# Editing a minibinder against a Campylobacter acetyltransferase

How can a small protein cover exposed hydrophobic side chains while satisfying the backbone groups and charged residues around them? That is the problem posed by this site on UDP-4-amino-4,6-dideoxy-N-acetyl-beta-L-altrosamine N-acetyltransferase from Campylobacter.

Target sequence: MKSLSSSKFSWKNDLIKYEIQKKNILFYFKNNDKIILENFINLNYIDKEKIRSYRNHLEIKKYLYHTHHISKLEHKSFIKNLKSNTKKYYFCVKYKKMILGSINFEIKNNNTIEFGFYANPFCLIFGIGRVLENIAIYYCFYIKKYEILYLEAFKENQQIINLHKKFGFKELQNDNDKIIKMELNIKEYDERN

Starting binder, 87 residues: MIIIRRDADSPVNPITLRVKSGASEEEFKRLVAEAIERAKAEARAAGLDERMFAFEIILEDGDDPEALRYYEYLLARFLRRLREARQ

Here is the predicted structure of the unmutated complex.
């Protein structure tokens, strides 16, 4: 049986369909597996607190721009503001009752979406980066139908940078000595896959 | 103590680590490593590919939120190293 985290698992070949339900996104695969992107605006209290605890974790915070502790009130206000935001979309990634991580998107202009993600720090899932990256690519290119998927990462985070390069992301020129900027074009991605 | 329960509908096996609040970092790391190896052996014996593990920590000797946060920090750090070793 092919695992969703396996390097041989192909989203183009193994995905049957996706559905959008109340701003959540459901992916259905040939092996009866399902991945749910639950929009932050739809999370129940328990899942909101789980996401906040992951976001506040020291191993997660060290690769984020904002490293302060996020209070319950700040998190609630942030999610409330997402309800009216047309540029930012935050998802809790779920698989068989388990939170795998979080993915977020920001529309930068009419052809570019920026994304970021982090894995659940309390799970050991070999290949989780590949799963999250495939979700981001599919969302940008085939659901929202934008041409460019953009990201920024700290240069010290070599593991994530290597993952992005394996998916075909190309480094952009920039003078910041702490940050790498990368992008992936749908035409190049489609030619390779 | 290590409890491994397989969910027939999921490749993810929850692992419960029962920890005494005085356990050293080295003792805790040995417990996590042992739990992972036992889960792999059980999956291999059942003919399954166990590539996903989820951990829960329970303190055996009472409620101590600070100790729990300490072991949760150690767990996440150790799991990150294991993920990096597979790169």
């Amino acid at each position: 049986m092919k695992s969703l985290s396996s390097s041989k698992f192909s989203w183009k070949n193994d995905l049957i369909k996706y559905e959008i339900q109340k701003k959540n996104i459901l992916f259905y695969f040939k092996n009866n597996d399902k991945i749910i992107l639950e929009n932050f605006i739809n999370l129940n209290y328990i899942d909101k607190e789980k996401i906040r605890s992951y976001r506040n974790h020291l191993e997660i915070k060290k690769y984020l721009y904002h490293t302060h502790h996020i209070s319950k009130l700040e998190h609630k206000s942030f999610i409330k503001n997402l309800k009216s935001n047309t540029k930012k979309y935050y998802f809790c990634v779920k698989y068989k009752k388990m939170i795998l991580g979080s993915i977020n998107f920001e529309i930068k202009n009419n052809n570019t979406i920026e994304f970021g993600f982090y894995a659940n720090p309390f799970c050991l899932i070999f290949g989780i980066g590949r799963v999250l990256e495939n979700i981001a690519i599919y969302y940008c290119f085939y659901i929202k139908k934008y041409e460019i998927l953009y990201l920024e990462a700290f240069k010290e985070n070599q593991q994530i940078i290597n993952l992005h390069k394996k998916f075909g992301f190309k480094e952009l020129q920039n003078d910041n000595d702490k940050i790498i900027k990368m992008e992936l074009n749908i035409k190049e991605y489609d030619e390779r896959n | 103590m290590i409890i491994i329960r397989r969910d027939a509908d999921s490749p993810v096996n929850p692992i419960t680590l029962r920890v005494k609040s005085g356990a050293s970092e080295e003792e805790f790391k040995r417990l996590v490593a042992e739990a992972i190896e036992r889960a792999k052996a059980e999956a291999r014996a059942a003919g399954l590919d166990e590539r996903m593990f989820a951990f829960e920590i329970i303190l055996e000797d009472g409620d101590d939120p600070e100790a729990l946060r300490y072991y949760e920090y150690l767990l996440a750090r150790f799991l990150r190293r294991l993920r990096e070793a597979r790169q």

All structures here are computed models, and the binding outcomes drawn from them are predictions, not measurements. Residues belong to the binder unless labelled as the target's.

## Round 1

Q: What does Q87->Y do at the binder's C-terminus?

A: It is predicted to impair binding. Q87 rests against target Q159, whereas the tyrosine variant cannot be placed reliably. A bulky ring may suit this polar neighbor poorly.

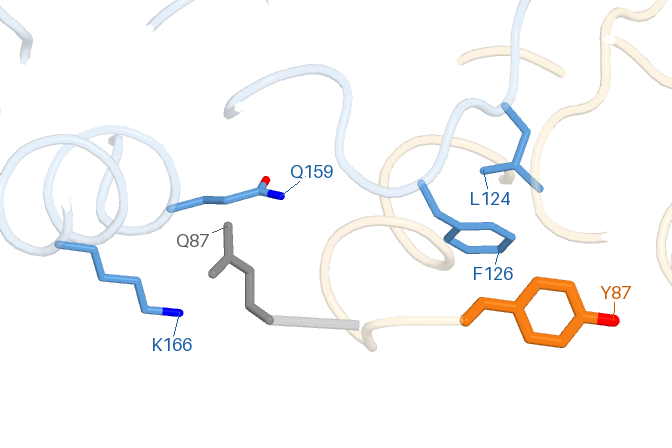
Q87->Y overlaid on the earlier pose, with the old side chain gray, the new one orange, and target L124, F126, Q159 and K166 blue. Throughout, dashed lines are the polar contacts of just the one model drawn; the text counts only contacts that most of the models share.

## Round 2

Q: How does L75->Y fare in helix 2?

A: Predicted binding is weaker. L75 lies against target F122. Tyrosine's larger, rigid side chain may crowd that contact, though the variant's pose is too uncertain to tell.

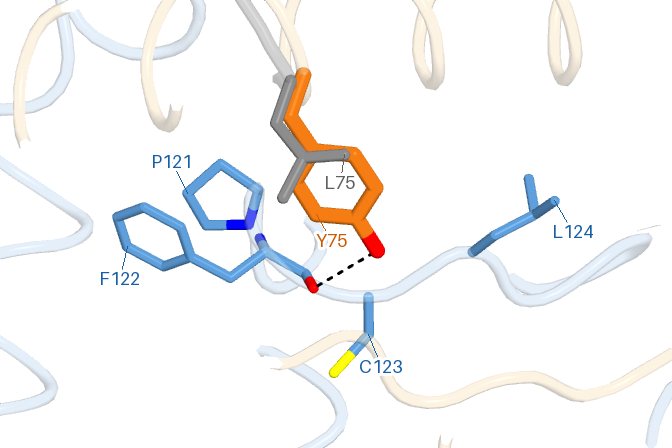
L75->Y beside target P121, F122, C123 and L124.

## Round 3

Q: What follows from L79->A, one helical turn along?

A: A predicted loss follows. L79 spans target F122, C123 and L124, and no dependable pose emerges with alanine. A methyl group probably covers too little of this hydrophobic stretch.

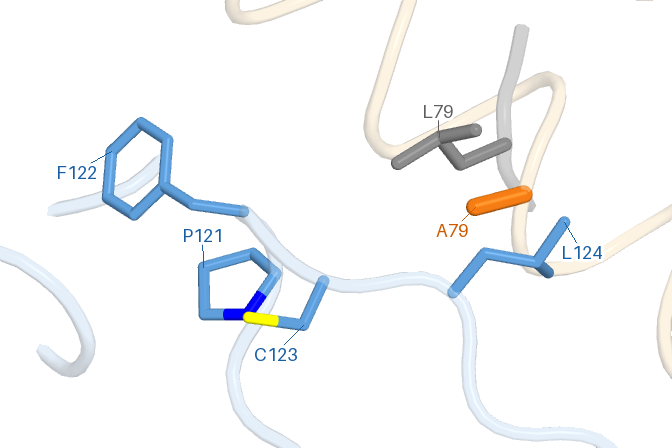
L79->A with target F122, C123 and L124.

## Round 4

Q: Does A76->L, in the same helix, help or hurt?

A: It is predicted to impair binding. A76 nestles against target H57 and P121, where leucine may not fit. The variant's placement is uncertain, so crowding remains an inference.

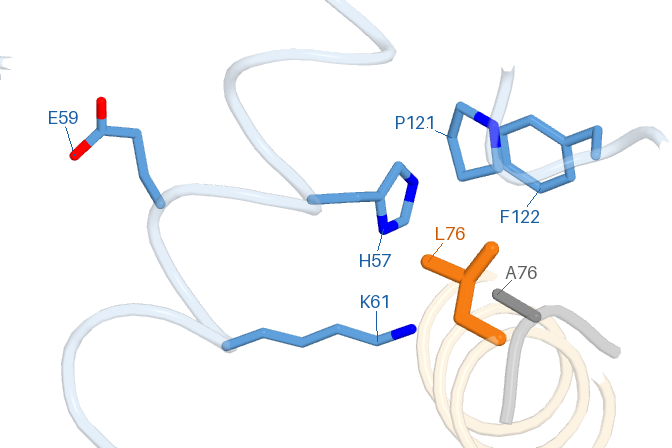
A76->L near target H57, E59 and P121.

## Round 5

Q: What happens with F55->E in strand 3?

A: Predicted binding is weaker, so the starting design remains the current lead. F55 pairs backbone to backbone with target F122, while the variant has no trustworthy pose. Glutamate offers the same backbone groups, but its charge may unsettle the packing that positions the strand.

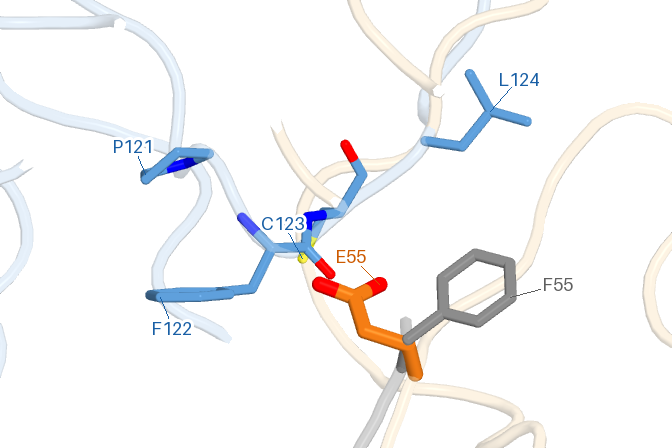
F55->E overlaid on the earlier pose, beside target P121, F122, C123 and L124.

## Round 6

Q: What comes of shortening a loop side chain with E50->D?

A: The predicted gain is large, and this becomes the current lead. Neither acid contacts the target consistently. Neighboring R51 gains a hydrogen bond to target S5, while D9 loses its backbone bond to target K96 and A54 leaves target M98. Aspartate may reshape the loop to position R51, although the contacts do not explain the size of the gain.

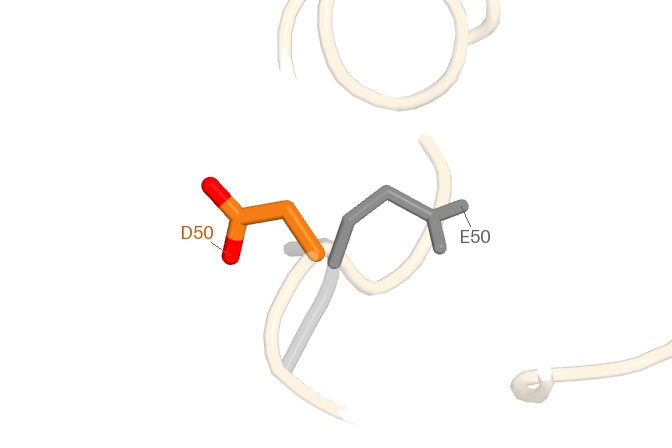
E50->D, with no target residue near enough to draw.

## Round 7

Q: How does the adjacent D49->S compare?

A: Predicted binding is essentially unchanged, and D49 stays. Its hydrogen bond to target S3 gives way to a glancing contact from serine, suggesting that this bond contributes little alone.

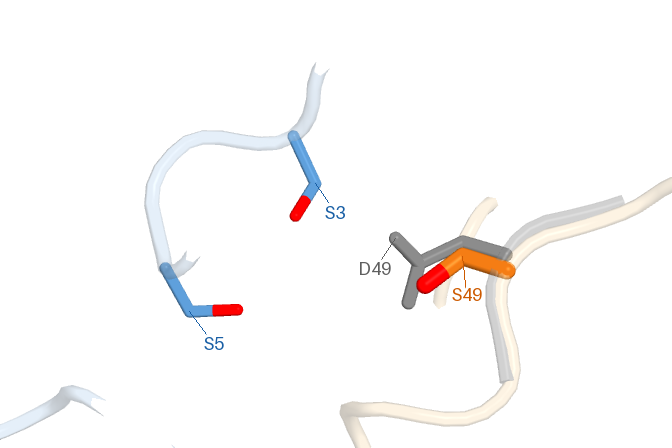
D49->S beside target S3 and S5.

## Round 8

Q: What does R80->K do in helix 2?

A: Predicted binding holds level, and the edit is not kept. Arginine has no lasting target contact in the current lead, while lysine sits near target K62. Both lysines are positive, but their flexibility and surrounding water may soften the repulsion.

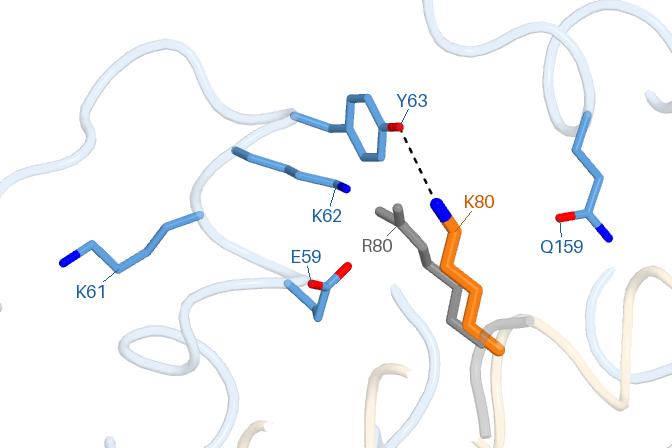
R80->K near target E59, K61 and K62.

## Round 9

Q: How does R83->G, later in that helix, turn out?

A: It brings a large predicted loss. R83 hydrogen-bonds to the backbone of target C123 and leans on target L124. Glycine only grazes that leucine, and D9 regaining its bond to target K96 does not compensate. Both the missing side chain and glycine's tendency to loosen helices could contribute.

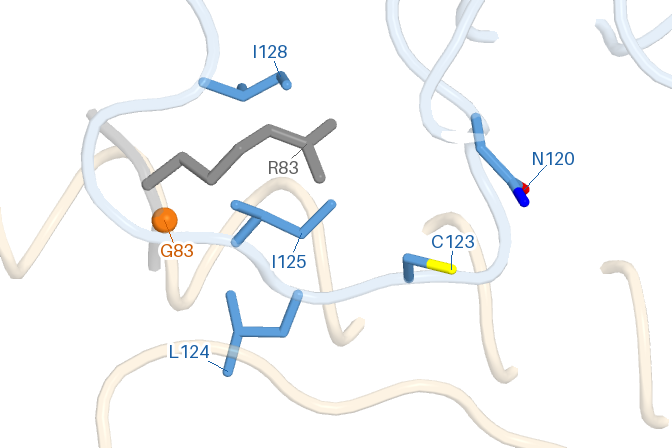
R83->G with target C123, L124 and I125.

## Round 10

Q: What is the effect of P65->E, early in helix 2?

A: The prediction hardly moves, so P65 stays. Neither residue engages the target steadily, which may explain why the added charge is tolerated.

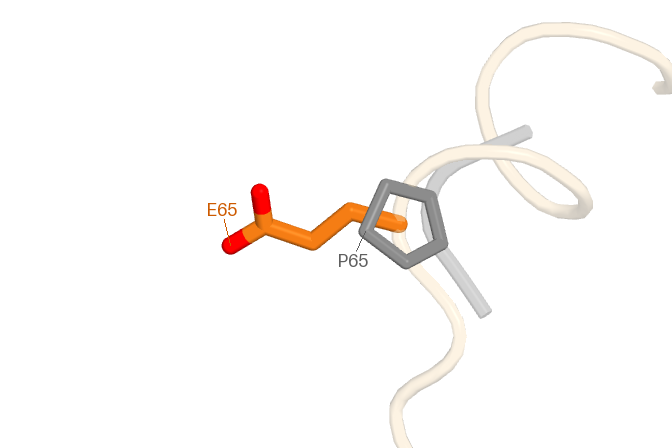
P65->E, with no target residue within drawing distance.

## Round 11

Q: How does the C-terminus respond to Q87->E?

A: Predicted binding is stronger, and E87 joins D50 in the current lead. Glutamine by now only brushes target G127 and K166, whereas glutamate hydrogen-bonds to the backbone of target G127. A carboxylate plausibly accepts that bond better than glutamine or tyrosine would. Elsewhere, P11 leaves target Y95 and K96, and P11 and M52 replace V12 against target M98, so the new bond may not act alone.

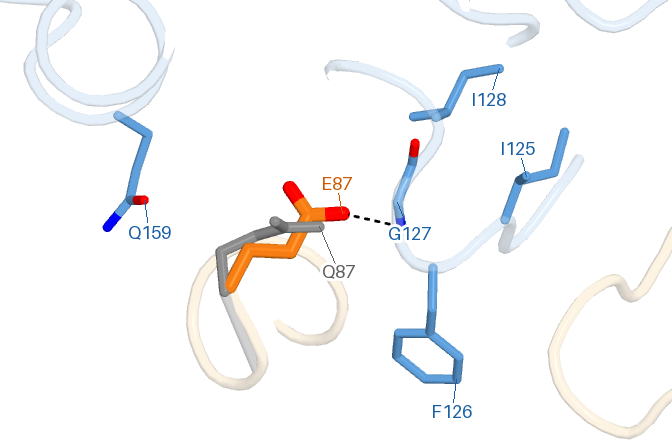
Q87->E near target F126, G127 and I128.

## Round 12

Q: What does S10->G do in an early loop?

A: It is predicted to improve binding and is carried forward. Serine and glycine both merely skim target K96, but V12 and A54 regain contact with target M98. Glycine's backbone freedom may let these nonpolar side chains settle against the methionine.

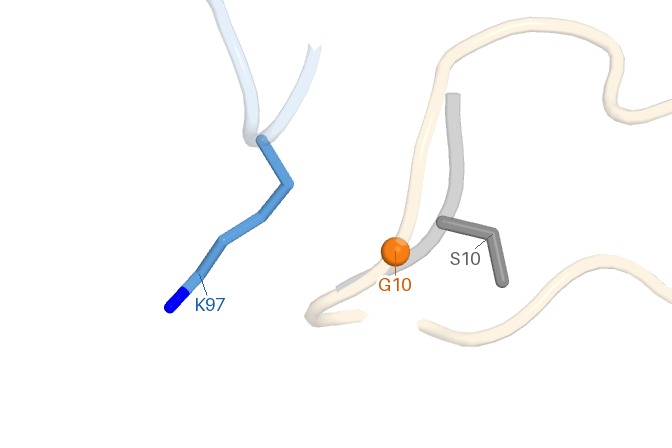
S10->G beside target K97.

## Round 13

Q: Does E84->S, late in helix 2, help or hurt?

A: The result is a predicted loss. Glutamate's packing against target Q159 becomes a serine hydrogen bond, and R83 recovers a bond to the backbone of target C123 that had lapsed. Reduced packing or serine's lower helix propensity may outweigh both bonds.

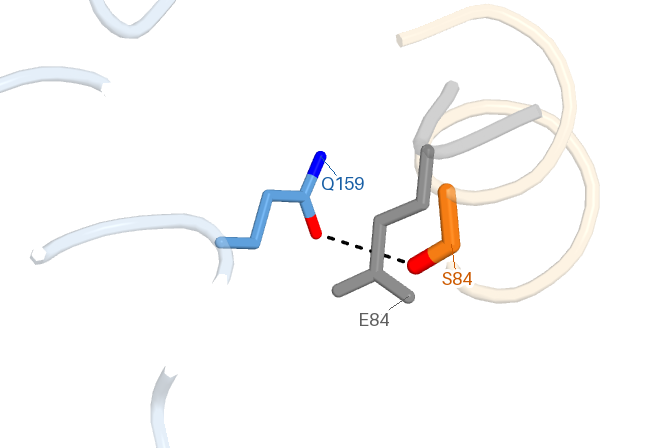
E84->S beside target Q159.

## Round 14

Q: What follows from R51->P, just before strand 3?

A: Predicted binding is far weaker. Despite lying near positively charged target R130, R51 packs against target S3 and F126 and hydrogen-bonds to target S5 and F126. Proline, lacking both the guanidinium group and a backbone NH, holds none of these contacts. D49 also loses target S3 and M52 loses target L4, suggesting wider disruption that R83's renewed bond to target C123 cannot offset.

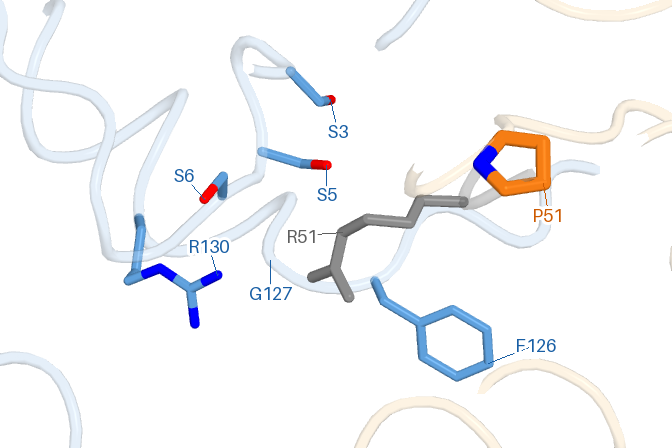
R51->P with target S3, S5, F126 and R130.

## Round 15

Q: How does I57->V in strand 3 compare?

A: Predicted binding is about the same, and I57 stays. Neither side chain maintains a target contact. R83 regains its contacts with target C123 and L124, without evident benefit.

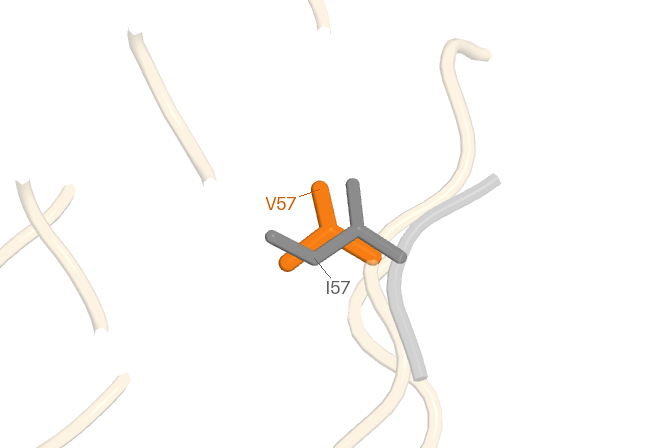
I57->V, with no target residue close enough to show.

## What this target wants

The best design combines S10->G, E50->D and Q87->E. Its interface is modeled with confidence, and its predicted binding is far stronger than the starting design's.

Final sequence: MIIIRRDADGPVNPITLRVKSGASEEEFKRLVAEAIERAKAEARAAGLDDRMFAFEIILEDGDDPEALRYYEYLLARFLRRLREARE

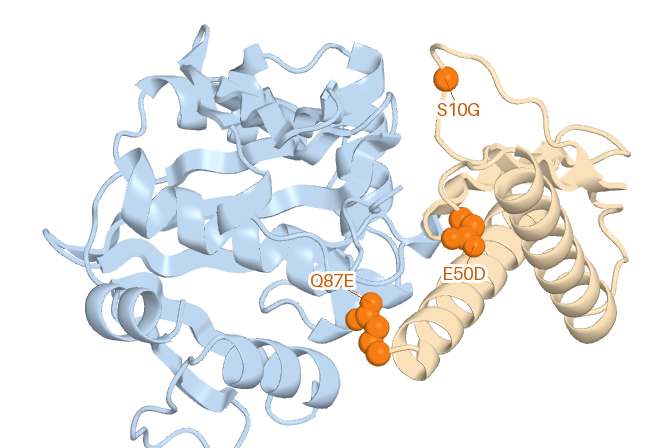
The final complex, with the target pale blue, the binder pale orange and the side chains that differ from the start as orange spheres.

The predictions favor a strand that pairs its backbone with target L124 and F122 through F53 and F55, surrounded by nonpolar side chains such as I36, M52, L79 and L82. Among the residues compared, they prefer leucine at 75 and 79, small alanine at 76 and phenylalanine at 55.

Around that center, they favor arginine at 51 for hydrogen bonds to target S5 and F126, glutamate at 84 against target Q159, and glutamate at 87 for the backbone of target G127. Arginine is preferred to glycine at 83, although its contacts come and go. D50 and G10 appear to help indirectly, through loop shape.

The predictions argue against extra bulk at 75, 76 or 87, an acid at 55, trimming 79, 83 or 84, and proline at 51.